# Swapping side chains on a minibinder for ribonuclease P protein

The target is the ribonuclease P protein component from Erysipelotrichaceae.

Target sequence: MKKEYRIKKADEFTEIIKNKQFYKTKGIILYVRKRKEDVPRVGITVKKKLGNAVVRNKVKRQIRMMVQEIYTFDEEFDSILLIKEDYLNYDYKNNKNNLERLVKQVRIKR

Starting binder: MEKLIARFMDELRDGFHGGQVTMDDLYTVLHAVLKAMEAHTGSQEEADDLEHFFVTMVELIMELEAELAQ

This is the structural model for those sequences.
């Protein structure tokens, strides 16, 4: 995932969470807001309880691959993906299908 | 550090239910944690603790927002 699509600033994370618009599936929570810039921004965080640093880094890499496969990077929304321990109960294909379903549910109010 | 964060979450929850802590206070704490993550130059263990703090703040905010919506 290119650096221009990554959320880095505290203000970006804070404003997305304060928007209070989120969608849940087993192992994944998706927070969204109307896109602020010309490109959508995506942040990925993994709950520490999910595993050790090696496991958490592997999961972050898997989620980045799923985002590359699912997003067209012209979405009208910014995203935070919070990954919980239930993620490990499913294989890559099932988690990707679950994430794709969440992304397709997103509706942005005008 | 996990025990300290958990006790802090309990105190925030109690303060919210008792009227001493507002949702704005919780978002202020969330923002402060994110600023600390943004500025962090220390160990990976410290970075992992900050990310844990961030995640637990999001979970508490989600819990309390859900209570307000009932």
């Amino acid at each position: 995932m290119k650096k221009e699509y990554r959320i880095k600033k505290a203000d970006e994370f804070t404003e997305i969470i304060k928007n209070k618009q989120f969608y849940k599936t087993k192992g994944i929570i998706l927070y969204v807001r109307k896109r602020k810039e010309d490109v959508p921004r995506v942040g990925i965080t993994v709950k520490k309880k999910l595993g050790n640093a090696v496991v958490r880094n592997k999961v972050k890499r898997q989620i980045r691959m799923m985002v590359q496969e699912i997003y067209t990077f012209d979405e009208e929304f910014d995203s935070i993906l919070l990954i919980k321990e239930d993620y490990l109960n499913y294989d890559y294909k099932n988690n990707k299908n679950n994430l794709e379903r969440l992304v397709k549910q997103v509706r942005i109010k005008r | 550090m996990e025990k300290l964060i958990a006790r802090f979450m309990d105190e925030l929850r109690d303060g919210f239910h008792g009227g001493q802590v507002t949702m704005d206070d919780l978002y202020t704490v969330l923002h402060a944690v994110l600023k600390a993550m943004e500025a962090h130059t220390g160990s990976q263990e410290e970075a992992d603790d900050l990310e844990h703090f961030f995640v637990t703040m999001v979970e508490l905010i989600m819990e309390l927002e859900a209570e307000l919506a009932q």

All structures and binding changes here are computed predictions, not lab measurements.

The first variant is H31→N, in the binder's second helix, where histidine rests against the target's A10 and D11 and hydrogen-bonds to D11 and T14. This variant is predicted to lose affinity, so the starting design remains the incumbent, the best so far. Asparagine keeps the hydrogen bonds but leans on T14 instead, suggesting that the fit against A10 and D11 is useful.

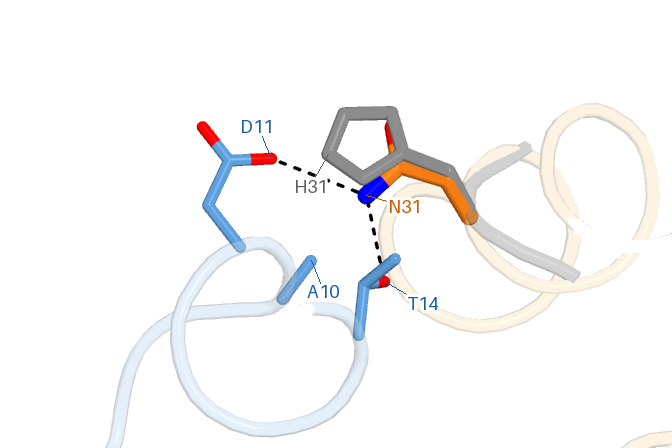
H31→N beside target A10, D11 and T14, with the old side chain gray, the new one orange and target residues blue. Throughout, dashed lines are the polar contacts of just the one model drawn; the text goes by what most predictions agree on, which may be fewer bonds.

E51→L, in the third helix, replaces a glutamate that hydrogen-bonds to target T45 and the V46 backbone and forms a salt bridge with K60. There is reason to expect much weaker binding. The binder can no longer be placed reliably, probably because leucine offers neither a charge nor hydrogen bonds.

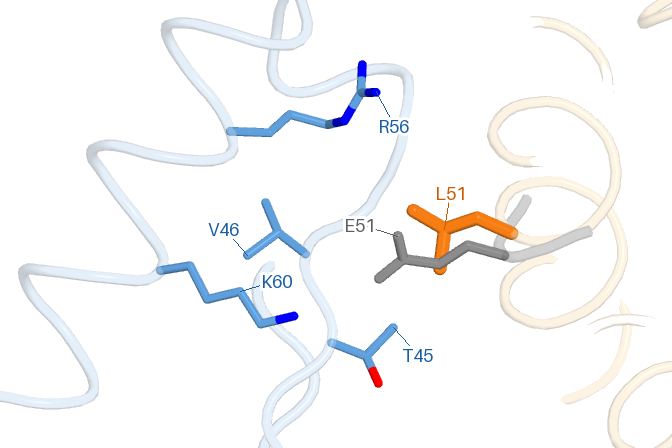
E51→L with target T45, V46, R56 and K60.

H31→L returns to the histidine that bonds to target D11 and T14. Predicted binding after this swap is far weaker. Leucine touches A10, D11 and T14 but cannot hydrogen-bond to them, so filling the space is apparently not enough.

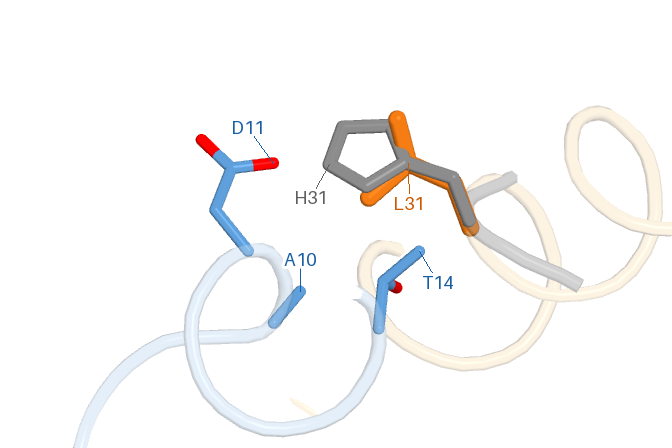
H31→L with target A10, D11 and T14.

E38→L removes a second-helix glutamate that hydrogen-bonds to the backbone of target A10. According to the model, it greatly decreases binding. Leucine meets target K9, A10 and F13, but these contacts seem a poor trade for the backbone bond. The bonds from binder H31 to target T14 and binder E51 to target T45 also go.

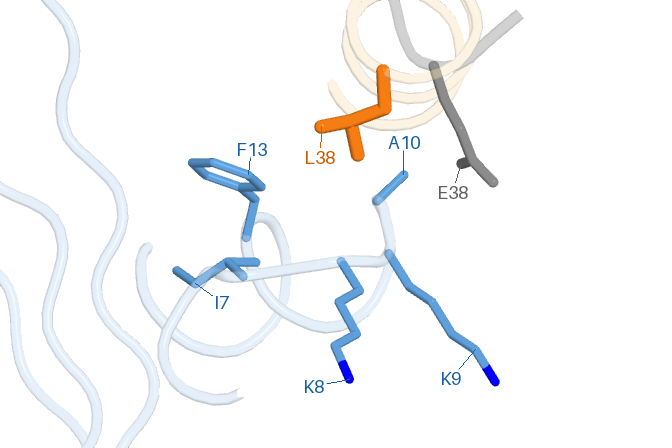
E38→L with target K9, A10 and F13.

L34→A trims a second-helix leucine lying against target A10, F13 and T14. The variant gains predicted affinity and becomes the incumbent. Alanine reaches only A10, but binder L30 now meets target T14, and binder D48 settles against target K48 and R56. A smaller side chain may let the helices seat better, even though some hydrogen bonds are lost.

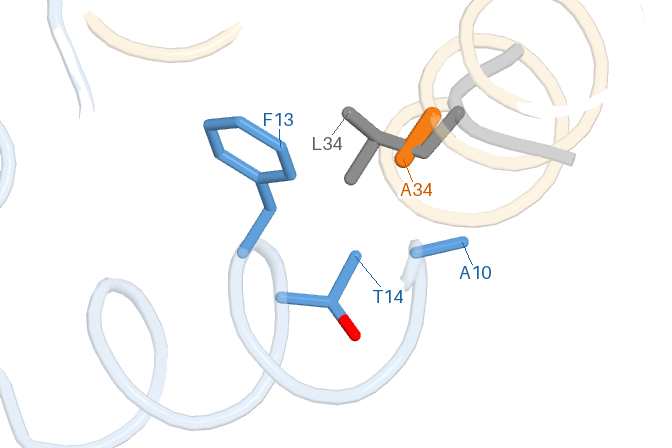
L34→A with target A10, F13 and T14.

M62→R changes a third-helix methionine nestled among target F22, K24, I29 and Y31. We can expect this to weaken binding. Arginine keeps F22 and hydrogen-bonds to Y31, but leaves K24 and I29 and comes close to target K84. Charge repulsion and lost nonpolar contact are both plausible costs.

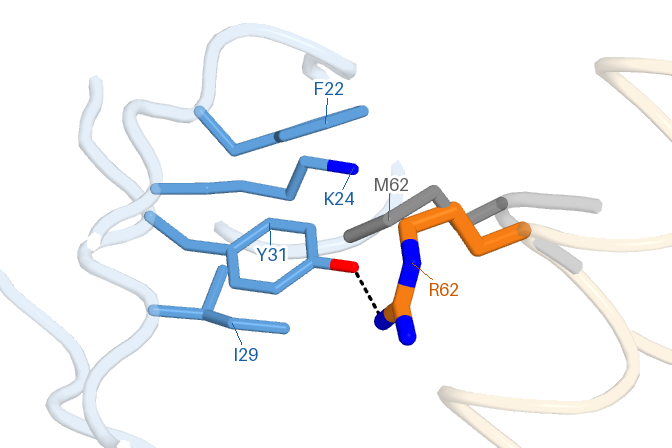
M62→R with target F22, K24, I29 and Y31.

F54→I replaces a third-helix ring that touches target F13 and L82 in the incumbent. Modelled binding afterward is weaker. Isoleucine holds on to F13 but not L82, perhaps because it is too short to span this hydrophobic patch.

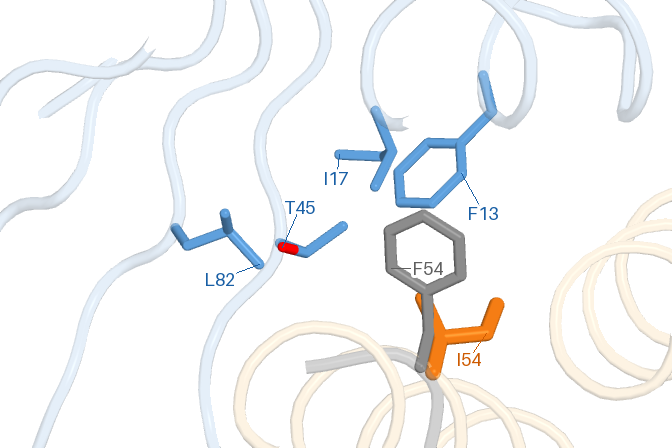
F54→I with target F13, I17, T45 and L82.

The next variant pairs E2→S with D48→N. E2, in the first helix, touches target K48, while D48, in the third, lies against K48 and forms a salt bridge with R56. In the model, the pair decreases binding. Serine only grazes K48, and asparagine touches R56 without the bridge. Losing negative charge beside these basic residues may hurt, though neither swap is tested alone.

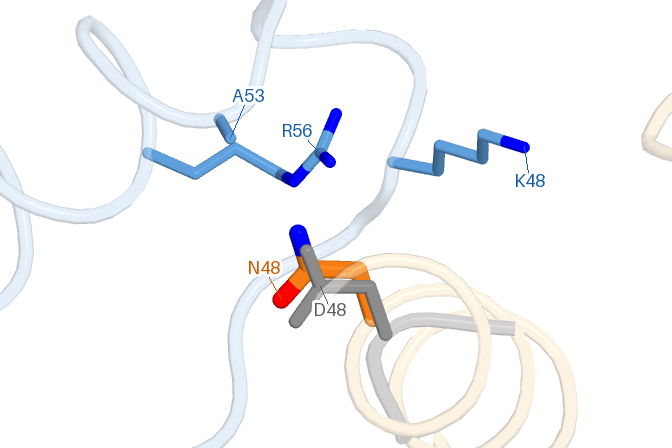
D48→N with target K48, A53 and R56.

E59→D shortens a third-helix glutamate that forms salt bridges with target K47 and K84. The variant is computed to lose affinity. Aspartate pairs only with K47, and binder H52 loses its bond to the target's K48 backbone. The charge is unchanged, so reach probably matters.

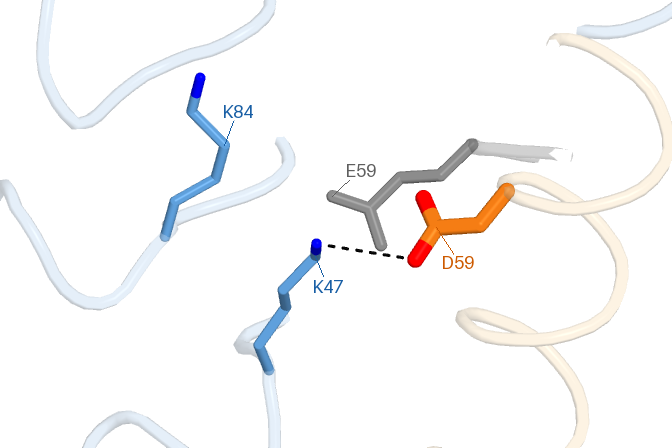
E59→D with target K47 and K84.

L30→M and E51→Y come together. L30, in the second helix, touches target T14 and I17, while E51 engages T45, the V46 backbone and K60. There is reason to expect far weaker binding. No dependable bound arrangement emerges. Losing the glutamate is the likely cause, given E51→L, but methionine may contribute.

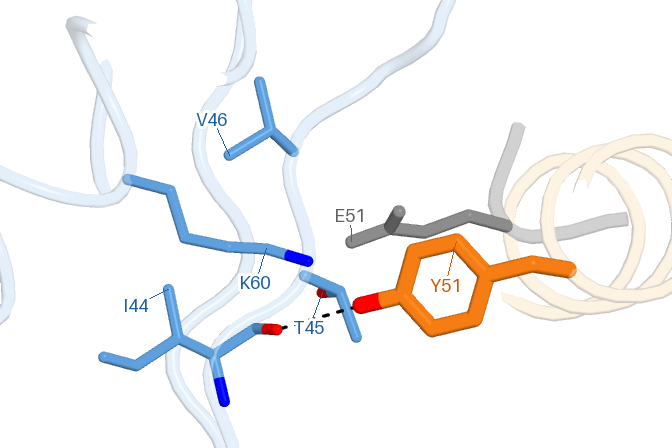
E51→Y with target I44, T45, V46 and K60.

K35→M with E51→H changes a second-helix lysine resting on target A10, along with that same glutamate. Predicted binding is much weaker. Methionine hardly reaches A10, and histidine only brushes target T45 and V46. The missing backbone bond and K60 salt bridge could explain this, although the swaps cannot be separated.

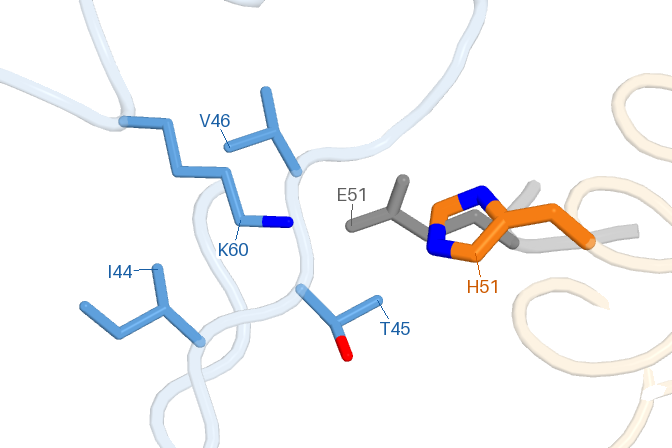
E51→H with target I44, T45, V46 and K60.

E51→L is now made on the A34 incumbent, again removing the partner of target V46 and K60. According to the model, binding decreases sharply. Leucine does lie against target T45 this time, but nonpolar contact appears unable to replace the glutamate's polar bonds.

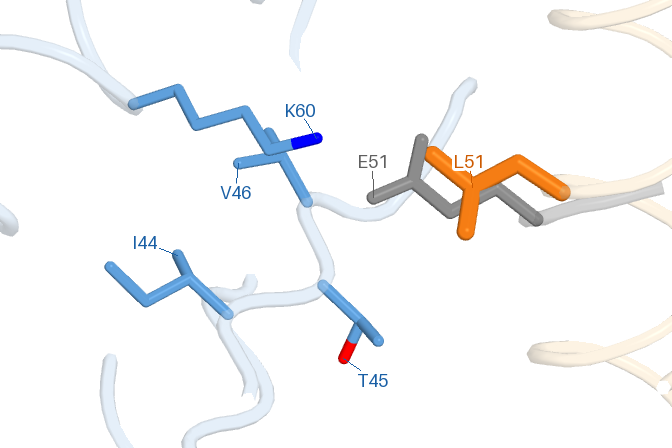
E51→L with target I44, T45, V46 and K60.

H52→W enlarges a third-helix histidine that touches target K47 and K48 and hydrogen-bonds to the K48 backbone. The variant suffers a large loss of predicted affinity. Tryptophan touches only K48, without the bond, while binder E2 and D48 lose their close fit against that lysine. The bulky ring may be unsettling its neighbours.

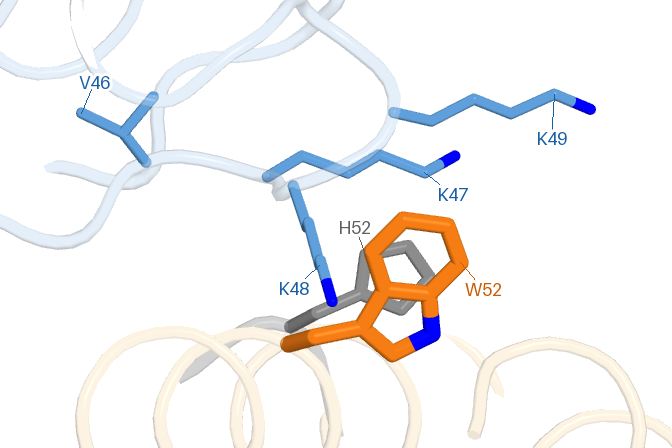
H52→W with target V46, K47, K48 and K49.

Next, H31→N is combined with V55→F. In the incumbent, H31 bonds to target D11 and touches T14, while V55, in the third helix, meets T45, K47 and L82. We can expect stronger binding, and both swaps pass into the new incumbent. Phenylalanine keeps valine's partners and adds target V46, I83 and K84. Asparagine bonds to D11 and T14, and binder E51 regains its bond to target T45. The ring's broader footprint is a tempting explanation, since H31→N alone fared worse earlier, but that was before L34→A, and V55→F is never tested alone.

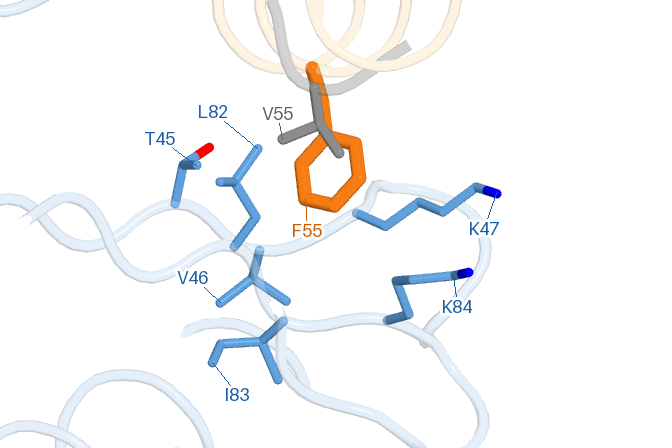
V55→F with target T45, V46, K47, L82, I83 and K84.

E51→I with F54→L replaces the glutamate bonded to target T45, V46 and K60 and the ring touching target F13. Computed binding afterward is far weaker. The binder's position becomes uncertain. This fits the other losses of E51, though removing the ring may add to the damage.

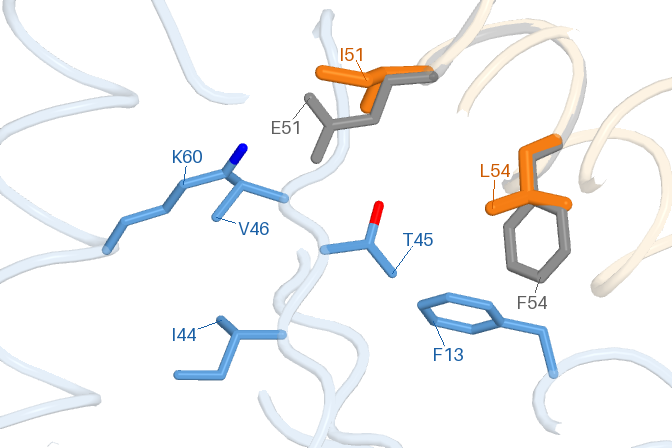
E51→I and F54→L laid onto the earlier design's pose, with target F13, T45, V46 and K60.

F8→L and F54→R change a first-helix residue with no lasting target contact and, again, the ring beside target F13. In the model, they greatly decrease binding. The complex has no trustworthy geometry to inspect. A charge on the hydrophobic patch may be responsible, or losing F8 may disturb the binder's own fold.

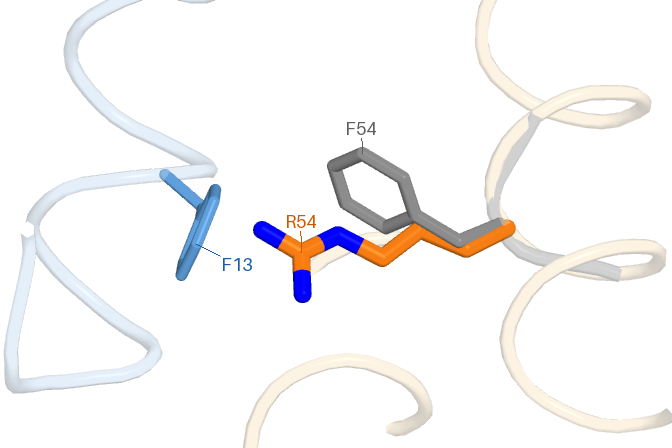
F54→R laid onto the earlier design's pose, with target F13.

A32→G alters a second-helix position that makes no consistent contact with the target. The variant is predicted to keep roughly the same affinity, and the incumbent stays. Glycine is no more engaged, and its tendency to loosen helices has no evident cost here.

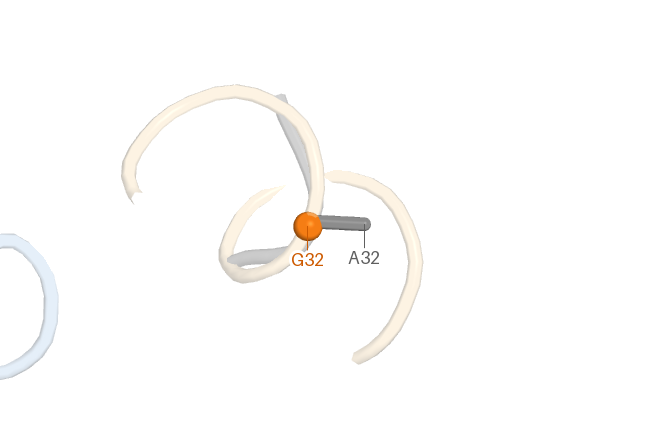
A32→G, with no target residue near enough to draw.

Q20→E adds a charge at a binder loop position without a regular target partner. Binding is expected to be about the same, so the swap is not kept. Glutamate finds no partner either, suggesting that negative charge needs a nearby basic residue to help.

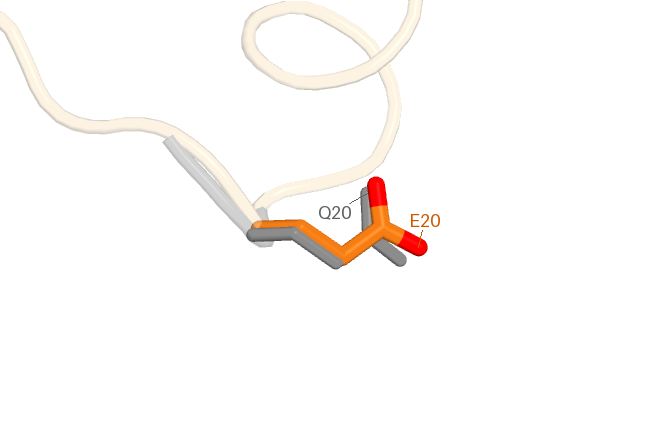
Q20→E, with no target residue near enough to draw.

The best design overall carries H31→N, L34→A and V55→F, and its predicted binding is far stronger than that of the start.

Final binder: MEKLIARFMDELRDGFHGGQVTMDDLYTVLNAVAKAMEAHTGSQEEADDLEHFFFTMVELIMELEAELAQ

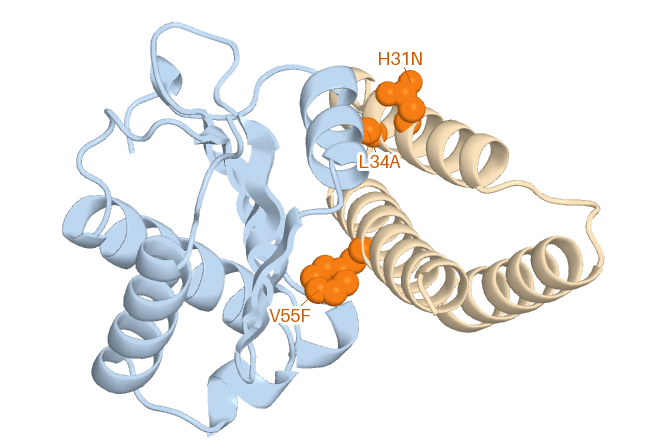
The final complex, with the target pale blue, the binder pale orange and the side chains from H31→N, L34→A and V55→F as orange spheres.

The predictions favor a binder that meets this target with its second and third helices, combining well-placed polar groups with hydrophobic contact. The clearest preference is for glutamate at binder position 51, facing target T45, the V46 backbone and K60: every variant without it fares far worse. Binder E38, at the target's A10 backbone, and a hydrogen-bonding side chain at position 31, beside target D11 and T14, also matter. Acidic D48 and E59 suit the target's R56 and K47, and position 52 prefers histidine to tryptophan.

For hydrophobic contact, the favored design sets binder F54 against target F13, binder F55 across target T45 to K47 and L82 to K84, and binder M62 among target F22, I29 and Y31, with a small residue at position 34. The predictions argue against trading polar anchors for greasy side chains, shortening the acid at position 59, or putting arginine into the hydrophobic contacts of this lysine-rich surface.